A tryptophan near the target's C-terminus, the last in a run of aromatic residues, was the most distinctive feature of the site, and the first of the binder's three helices lay against it. The target was a HEAT repeat domain-containing protein from Bacteroidota, and the starting design was a 73-residue minibinder.

Target sequence: MKTINQIIKELIPPADYQHRNGFSNEHLVLNLTDQDKREVEKRLIEMLETKDDELIGETLAILKSTDSLTSLNKRLNSAKSATSKIIWASYINEVKGGDTEMKDLALKEFDNVKDKYSRITIFHYLSQFQDSRIKEKIRSYIDHSDYLTAYNARTALGIDTQEIVTRERNKDKNWWEFWKK

Starting binder sequence: MSKKYTREEQKEIRKKAREILKELKKELEKQGLDEKLKNVERLVRIVDKNPSNDGPLLLLIIFKEAMEEAKAR

In silico complex, binder last:
Amino acid sequence: MKTINQIIKELIPPADYQHRNGFSNEHLVLNLTDQDKREVEKRLIEMLETKDDELIGETLAILKSTDSLTSLNKRLNSAKSATSKIIWASYINEVKGGDTEMKDLALKEFDNVKDKYSRITIFHYLSQFQDSRIKEKIRSYIDHSDYLTAYNARTALGIDTQEIVTRERNKDKNWWEFWKK
Amino acid sequence: MSKKYTREEQKEIRKKAREILKELKKELEKQGLDEKLKNVERLVRIVDKNPSNDGPLLLLIIFKEAMEEAKAR
Repeated sequence: MKTINQIIKELIPPADYQHRNGFSNEHLVLNLTDQDKREVEKRLIEMLETKDDELIGETLAILKSTDSLTSLNKRLNSAKSATSKIIWASYINEVKGGDTEMKDLALKEFDNVKDKYSRITIFHYLSQFQDSRIKEKIRSYIDHSDYLTAYNARTALGIDTQEIVTRERNKDKNWWEFWKK
Repeated sequence: MSKKYTREEQKEIRKKAREILKELKKELEKQGLDEKLKNVERLVRIVDKNPSNDGPLLLLIIFKEAMEEAKAR
């Protein structure tokens, strides 16, 4: 039996560890008892008061933690980049089961995301709003000349990627097989 | 026509992606590129939440591109 401290360490590893590999906390959260979920929720809200850590926000969103909404809104209001604003808005939107204000904010901030890697990342957060206006903007990227942009726009919308994968592979077959070396 | 990677191929791609990810994180931390480090972490979480046959290769491509950009600075 794991203590609450052990569970928290698994959910929110130290941010400065180079081995904080990306992972989804969903399966860790779903395997908790209802009592442990409540204890974890309380601890994560306390941690969010002093830590600007998106993994905490994601975990609270998975928990559907309405008690965290004040803390989540505080993080949204202090966010400095369009990317961070969209991400914190997505957590609030998920906790509320859909929120018109958060959808409107995400739609507006989408225009302000300029960096290629931020954009391909944000496609996936933007699709979680399940908003037709947002989906239409993502759809404008599904045939983008940059492979990673088109691929991520399609996966975020649940659109087949096979055509663009095949086309890109045919440009340089050695590049697509480099993992075999 | 679609090629699906076998489970063994996916394991090999994931292994190579992890090797490059370790080096990429070290490079991004060394250069103080915190926002790029955050984006790398976000993309790994996205792929883990949405498993696909091509997901491991997508990560590998992103990590290789990001590493090349970081070293060109």

Every structure and outcome here was computed, and nothing was measured at the bench. Each trial edited the best binder so far, the incumbent, and was compared with it.

## Trial 1: position 48

The edit p.Asp48Val replaced a helix 2 aspartate that rested on target Phe23. Predicted affinity held steady, so the starting design stayed the incumbent. The valine lay against target Gly22, and binder Lys49 gained a salt bridge to target Glu58. The carboxylate appeared dispensable beside this loop.

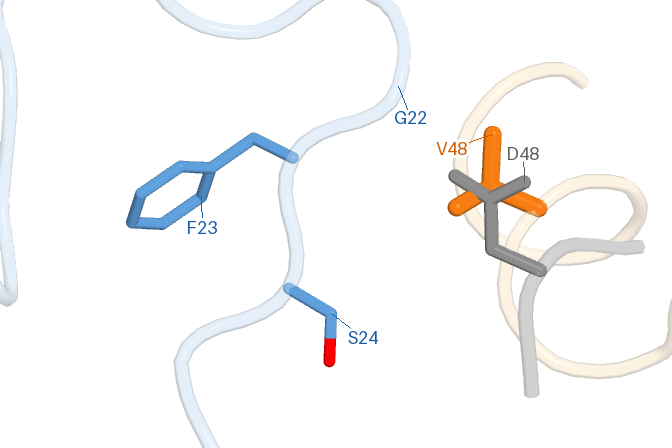
Close-up of p.Asp48Val, with the old side chain gray, the new one orange, and target Gly22, Phe23 and Ser24 blue. Only one of the repeated predictions is pictured each time, with dashes for its possible hydrogen bonds; the text counts only contacts that most of the models share.

## Trial 2: positions 25 and 39

In p.Lys25His/p.Asn39Tyr, the lysine had hydrogen-bonded to the backbone of target Arg20, and the helix 2 asparagine to target Ser118. Predicted affinity fell. The binder could no longer be placed reliably, so no contacts were available to explain the fall or assign it to either edit.

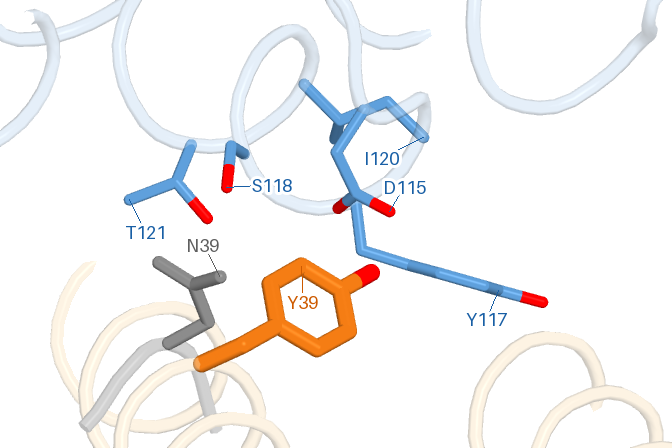
The p.Asn39Tyr edit beside target Asp115, Tyr117 and Ser118.

## Trial 3: position 13

The edit p.Ile13Gly removed a helix 1 side chain that leaned on target Trp179. A fall in predicted affinity followed. Glycine only grazed the tryptophan, and binder Glu12 lost its contact with it. Reduced hydrophobic cover was a likely cause, perhaps compounded by glycine's tendency to loosen helices.

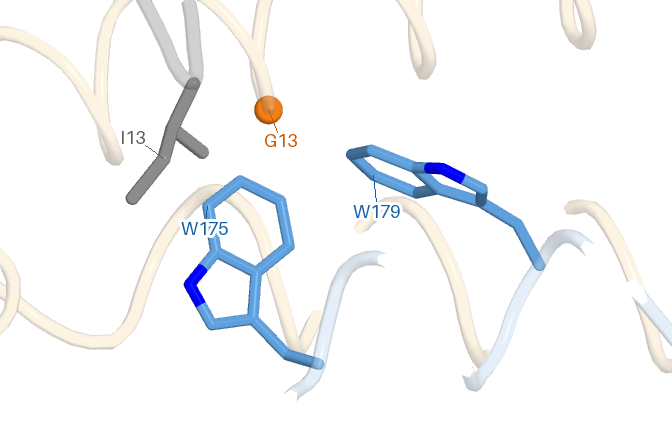
The p.Ile13Gly edit with target Trp175 and Trp179.

## Trial 4: position 46

Before p.Ile46His, the helix 2 isoleucine sat against target Thr121, His124 and Tyr125. The edit left predicted affinity about level. Histidine touched only target His124 but also hydrogen-bonded to it, which may have offset the narrower packing.

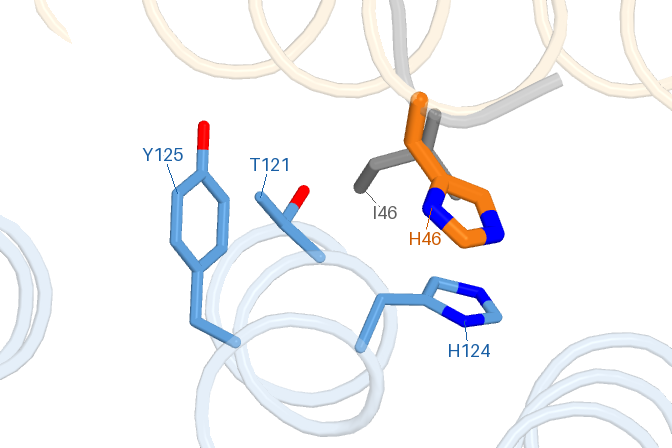
The p.Ile46His edit among target Thr121, His124 and Tyr125.

## Trial 5: positions 9 and 58

The pair p.Glu9Gln/p.Leu58Arg altered a helix 1 glutamate lying on target Trp179 and a helix 3 leucine lying on target Tyr151. Together they lowered predicted affinity. The glutamine found no lasting partner, while the arginine stayed on Tyr151 and hydrogen-bonded to it. Either the lost tryptophan contact or a long cation in a largely nonpolar patch could have been responsible.

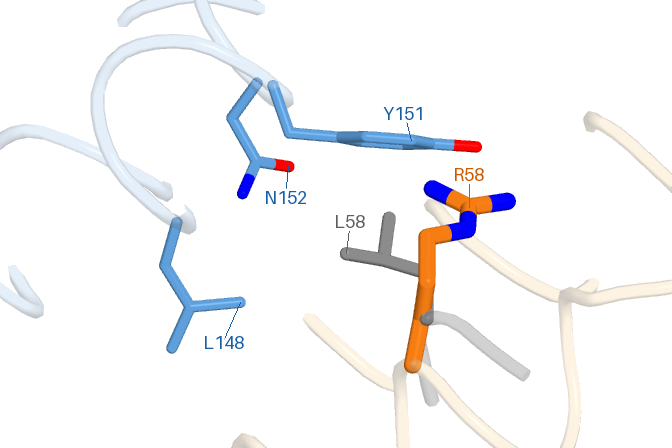
The p.Leu58Arg edit near target Leu148, Tyr151 and Asn152.

## Trial 6: positions 9 and 54

With p.Glu9Leu/p.Asp54Met, hydrophobic residues replaced acids that touched target Trp179 and Tyr151, respectively. Predicted affinity fell. Both replacements kept those partners, so their own contacts did not explain the result. Elsewhere, binder Arg45 lost its salt bridge to target Glu54, and binder Leu57 left target Trp176.

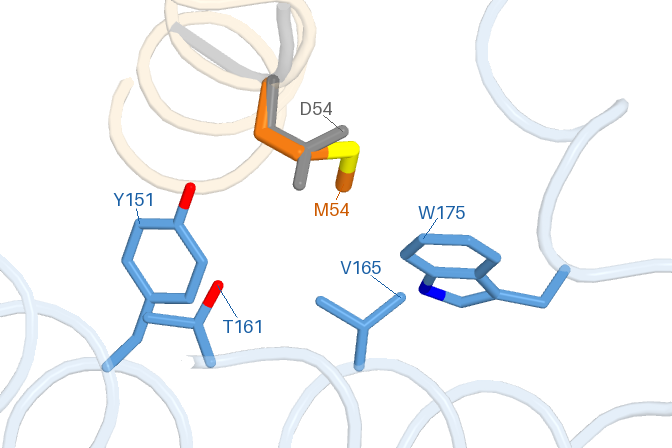
The p.Asp54Met edit with target Tyr151, Thr161 and Val165.

## Trial 7: positions 12 and 42

In p.Glu12Tyr/p.Arg42Phe, the glutamate had touched target Trp179. The helix 2 arginine had formed a salt bridge with target Glu54 while lying along target Ile87 and Thr121. Predicted affinity fell steeply. No dependable binding arrangement emerged, and this trial alone could not separate the two edits.

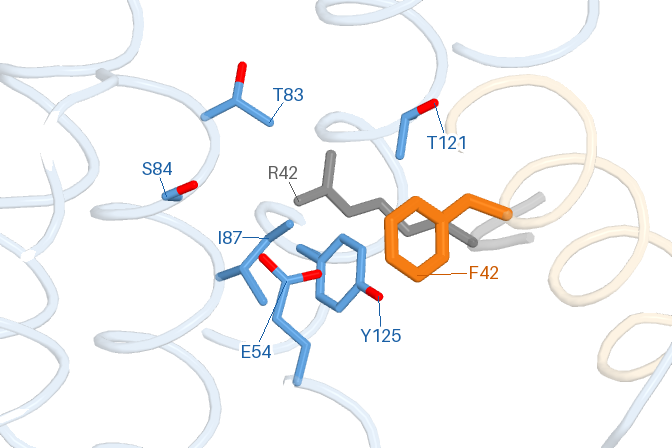
The p.Arg42Phe edit beside target Glu54, Ile87 and Thr121.

## Trial 8: position 42

Here p.Arg42Phe was made alone, removing the arginine that paired with target Glu54. The fall in predicted affinity was again large, and the binder's placement was uncertain. This edit was therefore sufficient without the one at position 12, probably because a rigid, uncharged ring cannot form a salt bridge.

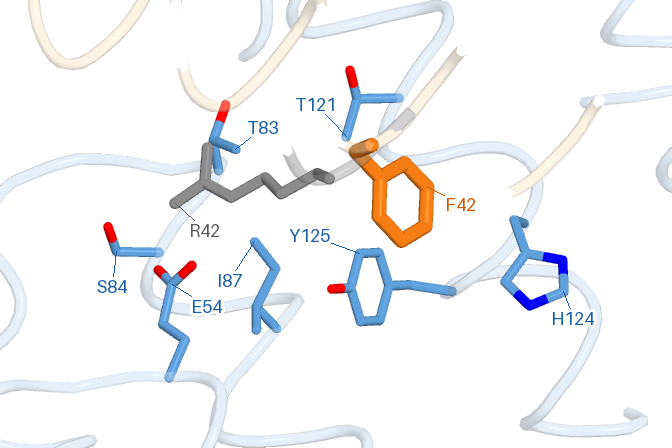
The p.Arg42Phe edit with target Glu54, Ile87, Thr121 and His124.

## Trial 9: positions 25 and 41

The edits p.Lys25Arg/p.Glu41Asp preserved both charges. The lysine had bonded to the backbone of target Arg20, a residue that the glutamate only brushed. Predicted affinity hardly moved. The new arginine settled on target Tyr17 and the aspartate had no consistent partner, suggesting that neither original contact was essential.

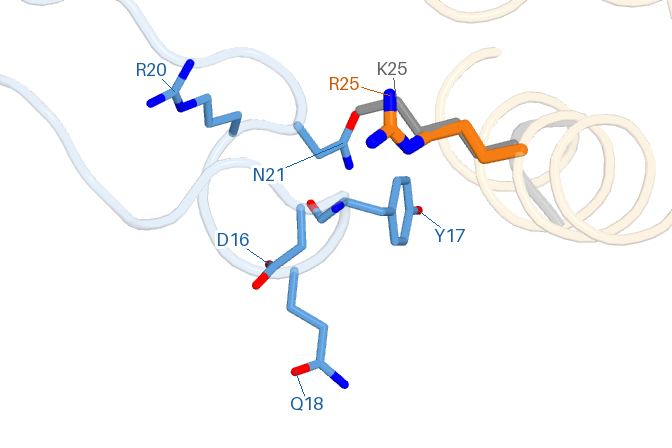
The p.Lys25Arg edit near target Tyr17, Arg20 and Asn21.

## Trial 10: position 39

The edit p.Asn39Leu exchanged the amide that hydrogen-bonded to target Ser118 for a nonpolar group of similar size. Predicted affinity fell. Leucine fitted against target Tyr117 and Ser118, but its side chain could not form the bond. Packing alone seemed a poor substitute for a polar partner here.

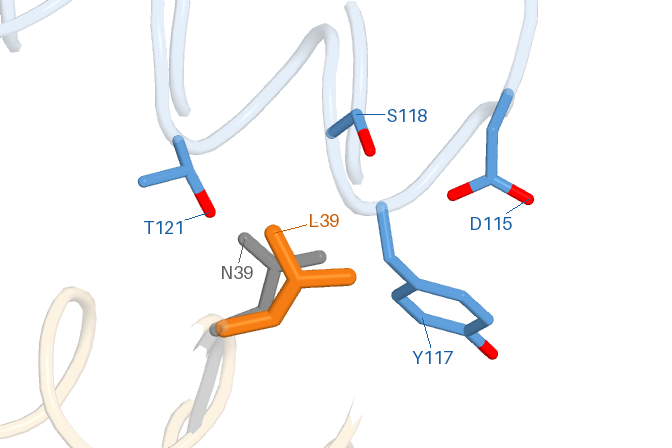
The p.Asn39Leu edit with target Asp115, Tyr117 and Ser118.

## Trial 11: position 3

In the binder's N-terminal loop, p.Lys3Arg replaced a lysine that scarcely reached target Arg169. There was no clear change in predicted affinity. The new residue made a backbone hydrogen bond to Arg169 and rested on target Trp176. Such contacts may be worth little on a presumably mobile terminus.

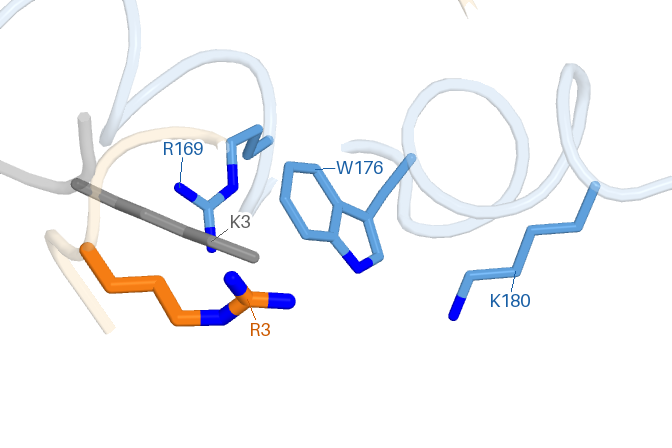
The p.Lys3Arg edit beside target Arg169, Trp176 and Lys180.

## Trial 12: positions 41 and 60

Before p.Glu41His/p.Leu60Tyr, the glutamate skimmed target Arg20 and the helix 3 leucine lay on target Phe178. Predicted affinity stayed much the same. The histidine hydrogen-bonded to target Asn21, and the tyrosine kept the Phe178 contact. Binder Arg45 lost its hydrogen bond to target Tyr125, so gains and losses may have balanced.

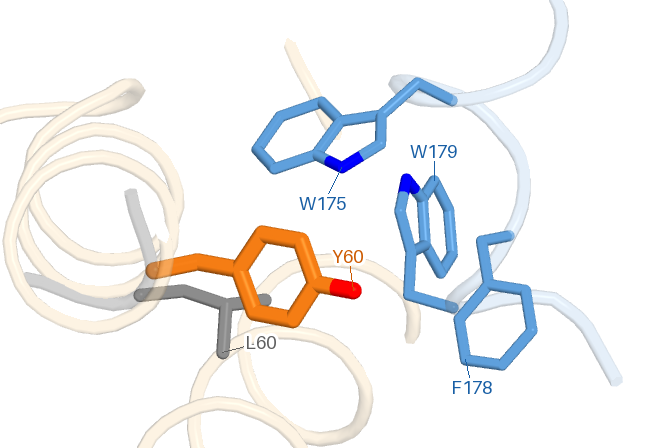
The p.Leu60Tyr edit among target Trp175, Phe178 and Trp179.

## Trial 13: position 42

The edit p.Arg42Asn put a short, neutral amide in place of the arginine that contacted target Glu54, Ile87 and Thr121. Predicted affinity fell sharply, and the binder had no well-defined position on the target. Taken with the phenylalanine result, this implied a need for arginine's positive charge, its reach, or both.

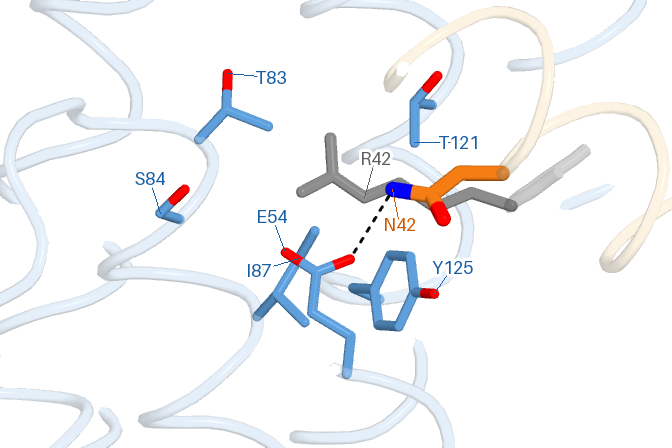
The p.Arg42Asn edit with target Glu54, Ile87 and Thr121.

## Trial 14: position 57

On helix 3, p.Leu57Tyr replaced a leucine that touched target Trp176. Predicted affinity rose sharply, and this design became the incumbent. The tyrosine lay against target Tyr147 and Glu168 and hydrogen-bonded to the glutamate. Nearby, binder Ser52 and Asp54 gained hydrogen bonds to target Tyr151 and Tyr147, respectively, although binder Lys64 left target Phe178. A ring tipped with a hydroxyl probably suited this mixed aromatic and acidic surface, offering both packing and a hydrogen-bond donor.

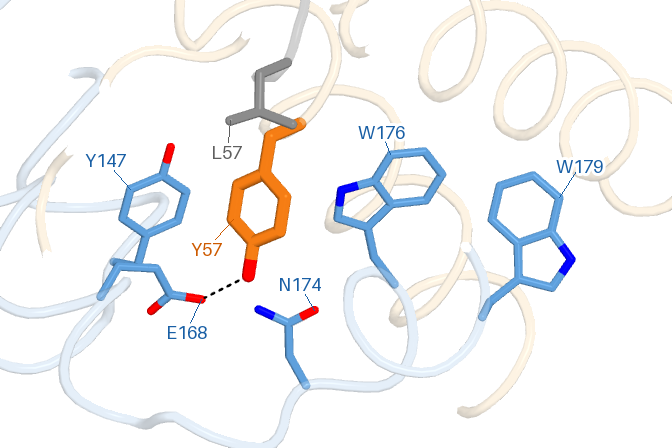
The p.Leu57Tyr edit near target Tyr147, Glu168 and Trp176.

## Trial 15: positions 20 and 69

Made on the new incumbent, p.Ile20Leu/p.Glu69Leu changed an isoleucine with no regular target partner and a glutamate at the fringe of target Tyr117. Predicted affinity fell a long way. Binder Leu20 remained unengaged, Leu69 settled on target Tyr117, and binder Asp54 lost its bond to target Tyr147. These modest shifts did not account for so large a fall.

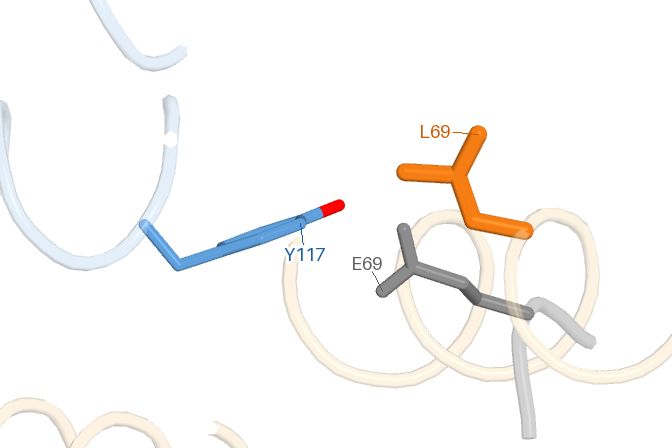
The p.Glu69Leu edit beside target Tyr117.

## Trial 16: positions 5 and 58

In p.Tyr5Phe/p.Leu58Gln, the loop tyrosine had rested on target Arg169, and the leucine on target Tyr147, Leu148 and Tyr151. Predicted affinity rose, and both edits joined p.Leu57Tyr in the incumbent. The phenylalanine touched target Val165 and Arg169, while the glutamine stayed on Tyr151 and hydrogen-bonded to target Asn152. Binder Glu9 gained a salt bridge to target Arg169, and binder Asp54 switched its hydrogen bonding to target Tyr151 and Thr161. A neutral amide may have matched Asn152 better than leucine or the earlier arginine, but neither edit was tested alone.

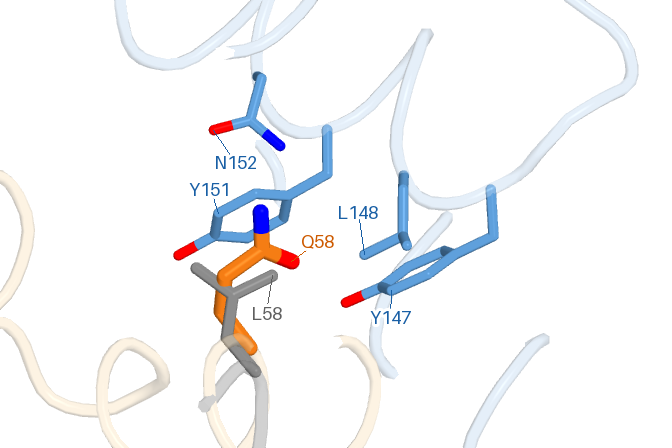
The p.Leu58Gln edit with target Tyr147, Leu148, Tyr151 and Asn152.

## Trial 17: positions 39 and 43

The pair p.Asn39Trp/p.Leu43Pro replaced an asparagine that touched target Tyr117 and bonded to target Ser118, and a leucine that covered target Ile120 and Thr121. Predicted affinity fell. Of those partners, the tryptophan kept only Tyr117 and the proline only Ile120. The missing hydrogen bond and proline's strain on helix 2 were both plausible causes.

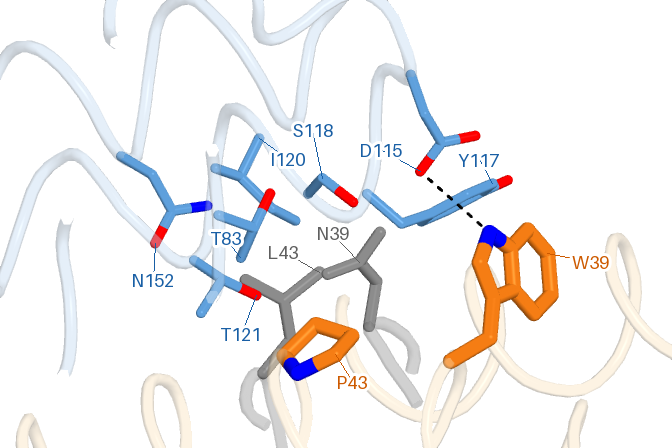
The p.Asn39Trp/p.Leu43Pro edits near target Tyr117, Ser118, Ile120 and Thr121.

## Trial 18: position 39

The edit p.Asn39Asp placed a similarly shaped acid where asparagine had met target Tyr117 and Ser118. Predicted affinity was essentially unchanged, and the incumbent stood. Aspartate hydrogen-bonded to both the side chain and backbone of Ser118, but sat near the negative charge of target Asp115. Keeping the serine bond may explain why it was tolerated, with repulsion perhaps cancelling any gain.

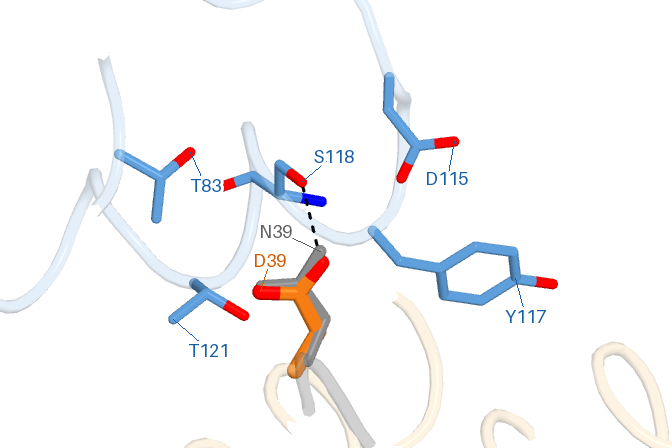
The p.Asn39Asp edit beside target Asp115, Tyr117 and Ser118.

## The best design

The best design came from trial 16 and carried p.Tyr5Phe/p.Leu57Tyr/p.Leu58Gln. Its predicted affinity was far above that of the starting design, and its interface was modelled with confidence.

Final binder sequence: MSKKFTREEQKEIRKKAREILKELKKELEKQGLDEKLKNVERLVRIVDKNPSNDGPYQLLIIFKEAMEEAKAR

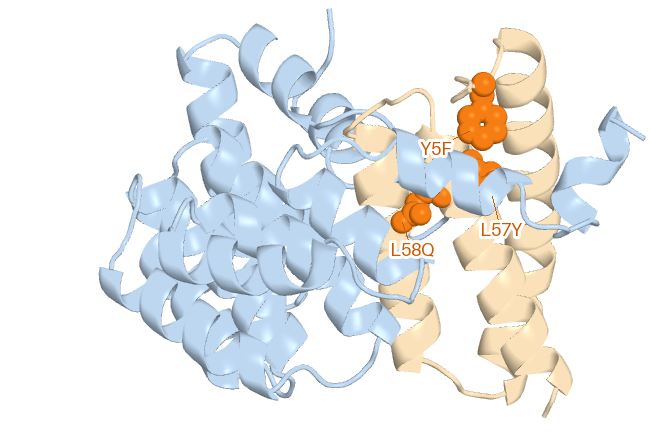
The whole final complex, with the target pale blue, the binder pale orange, and the side chains changed by p.Tyr5Phe/p.Leu57Tyr/p.Leu58Gln as orange spheres.

## What the predictions favored

On binder helix 2, the predictions favored arginine at position 42, reaching along target Ile87 and Thr121 to Glu54. Position 39 suited a small polar side chain, asparagine or aspartate, able to bond to target Ser118. Binder positions 41, 46 and 48 tolerated the replacements tried.

On helix 3, the clearest preference was for tyrosine at position 57, which in the final model lay against target Val165, Glu168 and Arg169. Glutamine at 58, facing target Asn152, and phenylalanine at loop position 5 were favored as a pair. On helix 1, isoleucine at 13 supplied hydrophobic cover for target Trp179. Binder Arg45, Ile61, Ile62 and Glu65 also lined the interface but were never varied.

The predictions argued against replacing binder Arg42, making position 39 nonpolar, or reducing position 13 to glycine. With less certainty, because each came with a second edit, they also disfavored proline at 43, methionine at 54, arginine at 58, and loss of the glutamate at 9 or 69.